The target is endoribonuclease L-PSP from Pseudomonadota.

Target sequence: MRGQVGTDFEGNLVGLGDPQAQTEQAMKNVKQLLEEAGSDLSHIVKTTTYIIDPRYREPVYQEVGKWLKGVFPISTGLVISGLAQPQWLMEIDVIAVIPDGYVK

Starting binder: HSEAELRREVMENAEEIERKAEEAARRIAGELPPNGVYVVLITVKGRKYVVLIINASYEIDEEFLREIRRKRKEMLRVAREEGAPRLVIIFYGQ

This is the structural model for those sequences.
């Protein structure tokens, strides 16, 4: 299962070898896509984060937490053997709501 | 519905919502492609949800963003037509 990874909108990886930097870019992507869909980060109810090494858990979780401060989603983390590209260190899946009256 | 109520309902039923949304999308597409945006209507515990599924694995370009905007309009249209005010977005890959 694939979600958001640390590639920018030109397909370039941001933060080679750097799980925190890849997570920062992934969260920028999540923000942009949610806003295009009529939601935003504050309406995220669940995240599933995939990392390829347990040592990446802390930098990845800390970075996601900065973006989702005050949001309190269900948070599930999984360590897996690899992602579709060897340079991708993390991936995040998201479920969000669009509440009544949020019209844009 | 209040935002807190919608949030709680979706949190409590997230796994079933995901499963049914994926099943419905596969009926439309056969299998989910690497990049794709789908609108599906599902029922979970007697409640109707209109789900916008965003499957963005690689390139997210301006054409993909325009597709999201088009599908957002479709989602709102379906919600009005079906009396289904519960709107959910699911991002994930294949």

The structures and binding effects described here, however plausible, are computed rather than measured.

## Design 1

The binder receives V10H/I90L/Y92F/G93N. V10 rests on target V45 and V97, I90 on I95 and Y92 on M1, while G93 forms a backbone hydrogen bond with target R2. Predicted binding is reduced, and the starting binder remains the incumbent. H10 and L90 keep the same partners, but N93 loses the backbone bond. That loss, or a polar histidine against two valines, may be responsible.

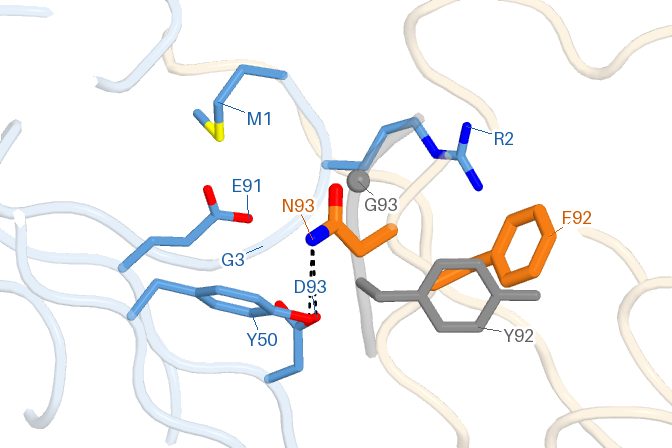
G93N and Y92F near target M1, R2 and G3, with old side chains gray, new ones orange and target residues blue. Throughout, dashed lines are the polar contacts of just the one model drawn; the discussion ignores those that don't recur across predictions.

## Design 2

F64W/R72F/P85L replaces R72, which lies against target A37 and G38 and hydrogen-bonds to the A37 backbone. F64 and P85 only graze the target. The design is dropped, with predicted binding reduced. F72 reaches target I98 and Y102, and L85 meets V103, but the added packing apparently cannot replace arginine's polar contact.

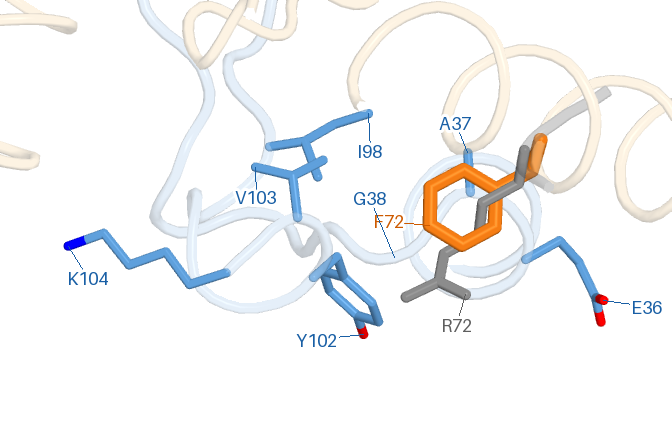
R72F beside target A37, G38, I98 and Y102.

## Design 3

In L6K/E22G/I60A/F91M, the outgoing L6 touches target V97, I60 touches F9 and L33, and F91 covers V30, L33, L34 and V94. E22 has no lasting partner. Predicted binding is unchanged, so the incumbent stays. M91 covers the same hydrophobic patch and keeps the backbone bond to target V94, suggesting that an aromatic ring is unnecessary there.

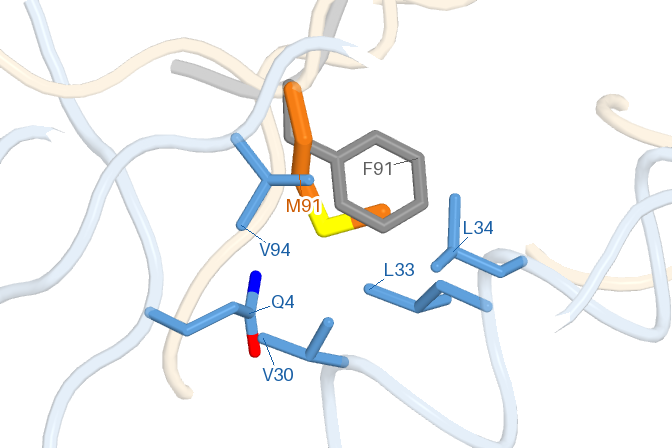
F91M among target V30, L33, L34 and V94.

## Design 4

N55H/F64G/I89V/G93F alters two marginal positions, 55 and 64, along with G93 and I89, which contacts target L34, A37 and I98. The incumbent holds, as predicted binding is unchanged. The shorter V89 gives up L34 and A37 but retains its backbone bond to target A96, which may explain the tolerance.

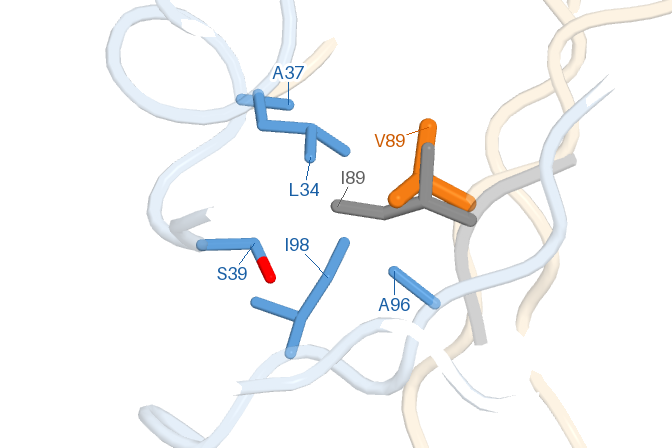
I89V near target L34, A37, A96 and I98.

## Design 5

Next comes H1Q/R86Y/F91L. H1 brushes target D100, R86 has no stable contact, and F91 sits on the patch around target L33. Predicted binding is improved, making this the incumbent. Q1 hydrogen-bonds to target D100, and L91 keeps V30, L33 and V94, while Y86 stays unengaged. The new bond or leucine's fit could account for the gain.

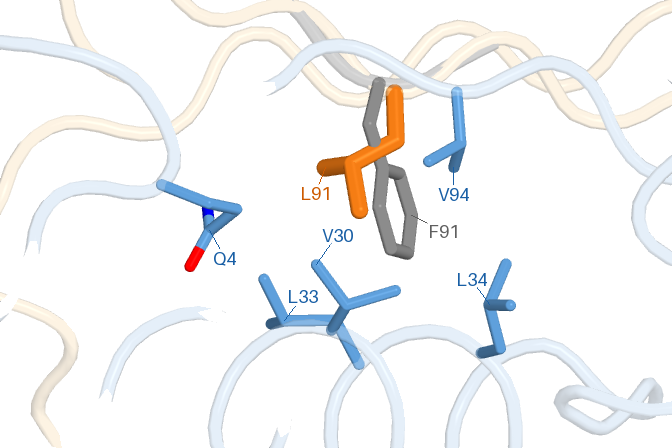
F91L against target V30, L33, L34 and V94.

## Design 6

Q1K/P33R/Y92A/G93A changes the Q1 bonded to target D100 and the noncontacting P33. In the incumbent, Y92 leans on target D93 and G93 makes only glancing contacts. All four substitutions carry forward, because predicted binding is improved. K1 forms a salt bridge with target D100, A92 still touches D93, and A93 meets R2. Charge pairing is a plausible contributor, though no substitution is tested alone.

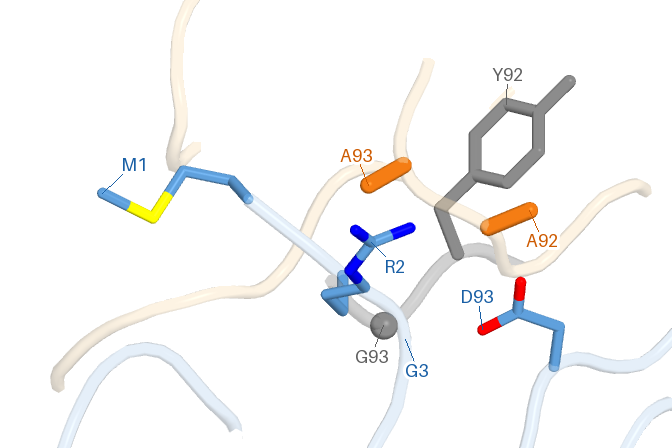
G93A and Y92A near target R2 and D93, with the old binder overlaid on the new pose.

## Design 7

V10I/M11Q/L76E/L91K involves V10, on target V45 and V97; M11, on V45, P73 and I74; and L91, on the L33 patch. L76 lies off the interface. With predicted binding unchanged, nothing is adopted. The binder shifts, K91 forms salt bridges with target E91 and D93, and Q11 bonds to the V45 backbone. These polar contacts may offset the lost packing.

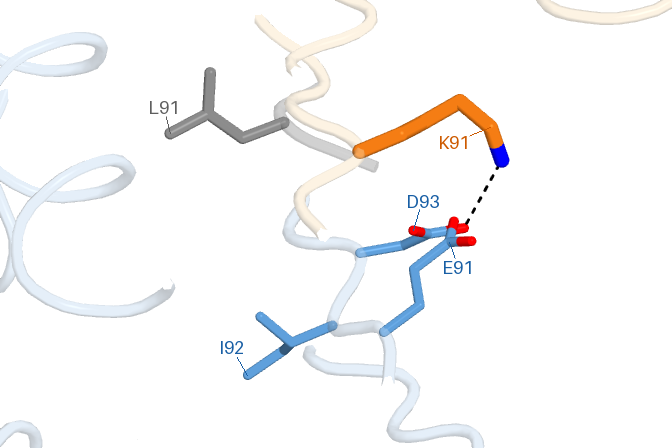
L91K near target E91 and D93, with the old binder overlaid on the new pose.

## Design 8

K1R/A14L/R69Y/R72V replaces K1 and R69, which pair with target D100 and E36 respectively, and R72, on A37 and G38. A14 skims target K46 and I95. Predicted binding is reduced and the incumbent stays. R1 keeps its salt bridge and L14 adds packing, but Y69 disengages and V72 reaches only target A37. Weaker contact along the binder's second helix is a likely cause.

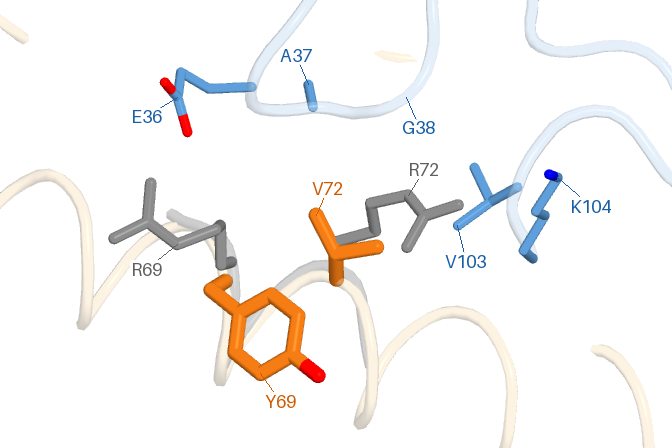
R72V and R69Y near target E36, A37 and G38.

## Design 9

In R7L/E15R/R72L/A92N, the original R7 hydrogen-bonds to the backbone of target S42, I44 and V71. E15 grazes target K46, R72 lies on A37 and G38, and A92 on D93. This set is discarded, as predicted binding is reduced. L7 packs against target H43, V45 and V97 but cannot make arginine's bonds, R15 puts positive charge near K46, and L72 loses G38. Any of these could cost affinity in the model.

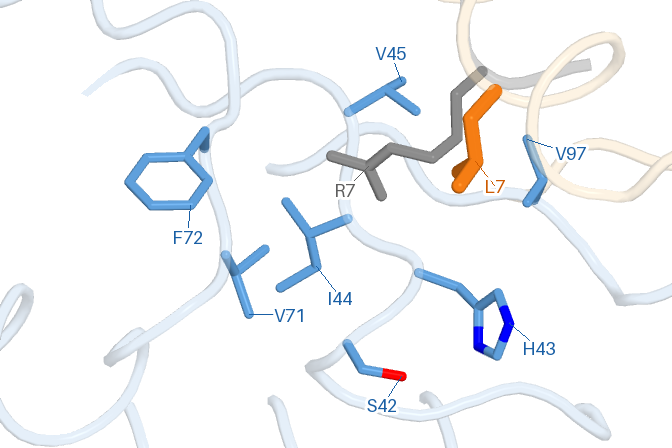
R7L near target S42, I44, V45 and V71.

## Design 10

E3D/V10A/P34V/Y58W affects E3, hydrogen-bonded to target H43; V10, on V45 and V97; and P34 and Y58, both on M1. Reduced predicted binding leaves the incumbent in place. D3 bonds to the target D100 backbone instead of H43, A10 loses V97, and binder L87 loses its backbone pairing with I98. W58's new contacts with target R2 and W88 apparently do not compensate.

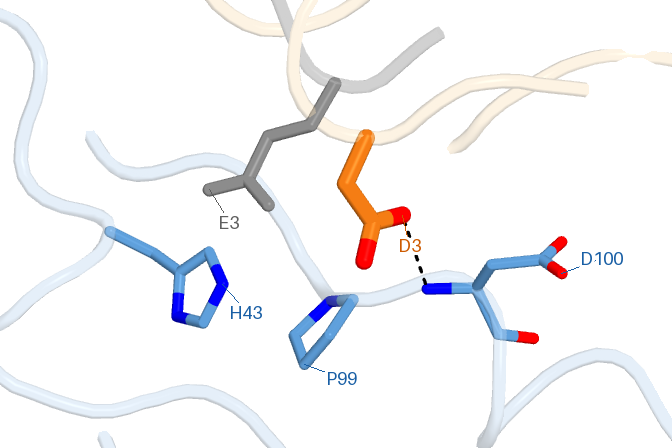
E3D near target H43, P99 and D100.

## Design 11

E3Y/S57V/R69Y replaces side chains facing target H43, M1 and E36, respectively. Predicted binding is unchanged, and the incumbent is kept. In a shifted pose, Y3 preserves the H43 hydrogen bond and adds packing, while V57 meets target W88. Y69 again loses the salt bridge, so that loss is tolerable here and may not explain design 8.

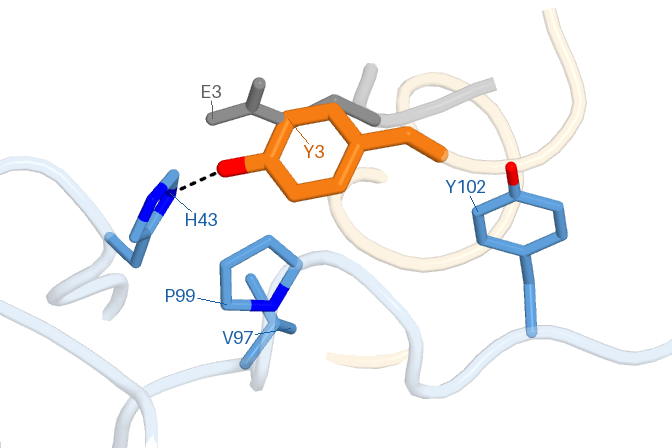
E3Y beside target H43, V97 and P99.

## Design 12

L6F/V88Q/L91E changes L6, on target V97 and P99; V88, loosely near A96; and L91, on the L33 patch. Predicted binding is reduced, so none is retained. F6 meets target Y102. The binder's strand slides, with Q88 pairing with target A96 and E91 moving to M1 and R2. Glutamate probably suits neither the hydrophobic patch nor its acidic neighbors.

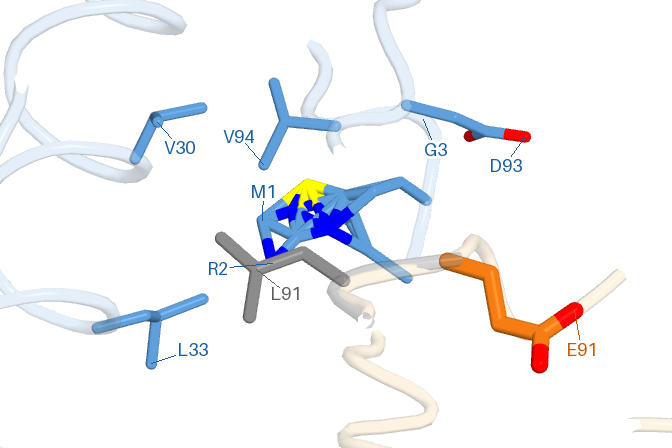
L91E with target M1, R2, L33 and V94.

## Design 13

L65Y/R72L/I89Q/L91S acts on L65 and R72, which face target E36 through G38, and on I89 and L91, which pair with target A96 and V94. The incumbent stands, with predicted binding reduced. The pose moves, Q89 is left with faint contacts, and S91 hydrogen-bonds to target E91 and D93. Y65 bonds to target Q32, but probably cannot make up for losing two hydrophobic strand residues and R72.

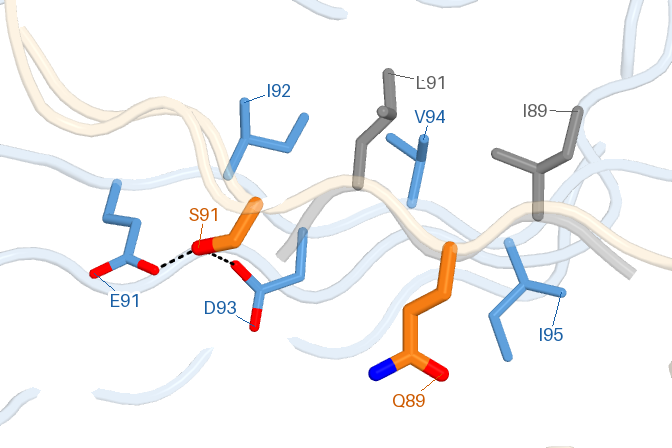
L91S and I89Q near target E91, D93, V94 and I95, with the old binder overlaid on the new pose.

## Design 14

V10E/I60L/R72N/L91K replaces V10, on target V45 and V97; I60, on F9 and L33; R72, on A37 and G38; and L91, on the L33 patch. Predicted binding is sharply reduced, and the design is dropped. The binder shifts, E10 scarcely reaches the target, N72 bonds to the A37 backbone, and K91 pairs with D93. Since design 7 tolerates L91K, suspicion falls mainly on the charge at 10 and the loss of R72.

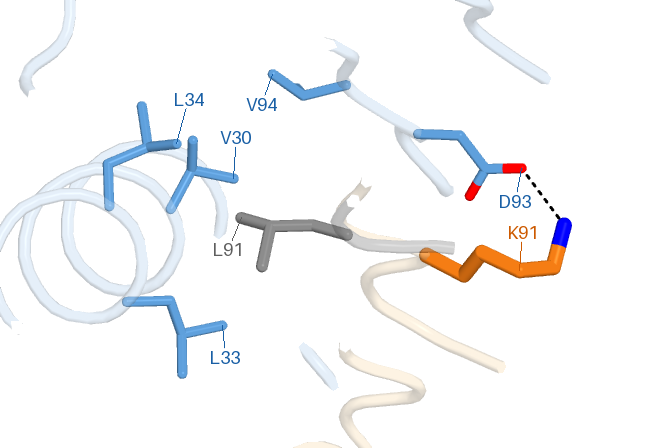
L91K with target L33, D93 and V94.

## Design 15

In E3Q/A56M/L91F, the outgoing E3 bonds to target H43, A56 bonds through its backbone to Q4, and L91 occupies the L33 patch. The incumbent remains, since predicted binding is unchanged. Q3 loses the H43 bond, and the pose shifts so that F91 lies on target D93. M56 and binder I54 now cover target L33, perhaps compensating.

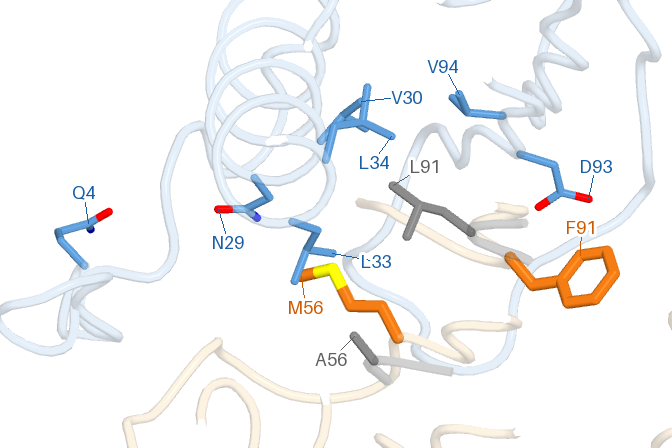
L91F and A56M near target N29, L33 and D93.

## Design 16

L6F/E15D/K73R/L76K changes L6, on target V97 and P99, and E15, at the fringe of K46. K73 and L76 have no steady partners. Predicted binding is improved, and this design becomes the incumbent. In a shifted pose that gives up K1's contacts with target D100, F6 packs against V97 and Y102, and D15 forms a salt bridge with K46. Both may help, although design 12 shows that F6 guarantees no gain.

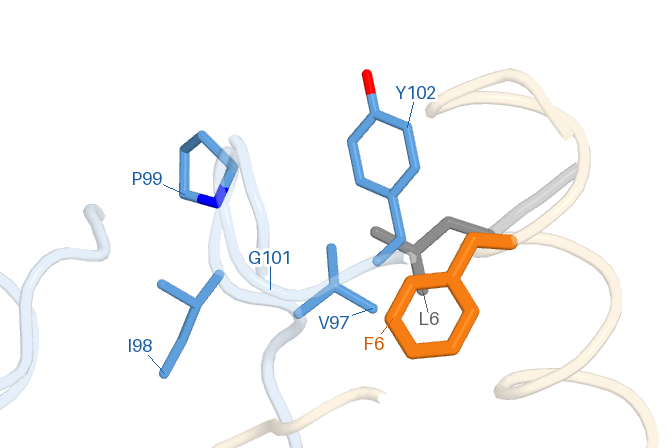
L6F beside target V97, P99 and Y102.

## What the predictions favor

Design 16 is the best overall, with a confidently modelled interface and predicted binding greatly improved over the start. It carries H1K/L6F/E15D/P33R/K73R/L76K/R86Y/F91L/Y92A/G93A.

Final binder: KSEAEFRREVMENADEIERKAEEAARRIAGELRPNGVYVVLITVKGRKYVVLIINASYEIDEEFLREIRRKRREMKRVAREEGAPYLVIILAAQ

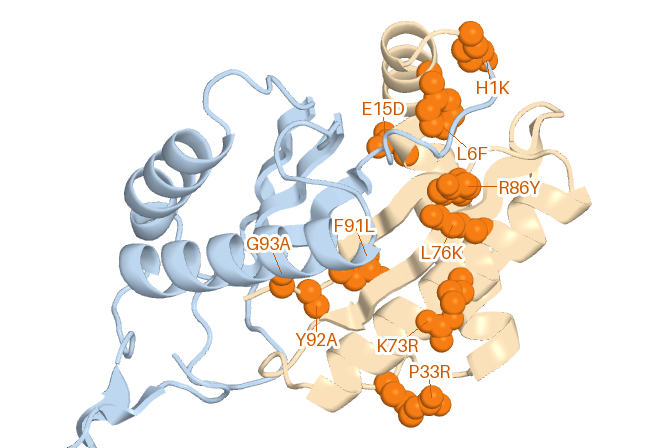
The final complex, with the target pale blue, the binder pale orange and side chains that differ from the start as orange spheres.

The predictions favor a binder strand paired with target V94 and A96, with hydrophobic side chains covering V30, L33, L34 and I98. Its register can slide: in the final model V88 and I90 fill the roles first held by positions 89 and 91, and Y86 bonds to the backbone of target D100 and G101.

On the first helix, they favor hydrophobic residues at 6, 10 and 11 against target V97, Y102, V45 and I74, R7 for backbone hydrogen bonds, and acids at 15 and 18 beside target K46. On the second, they favor R72 near target E36 and A37. Every design replacing it has reduced predicted binding, though always alongside other substitutions.

The changes to avoid, on this evidence, are removing R7 or R72, making position 10 polar or very small, placing positive charge beside target K46, and making several strand residues polar at once.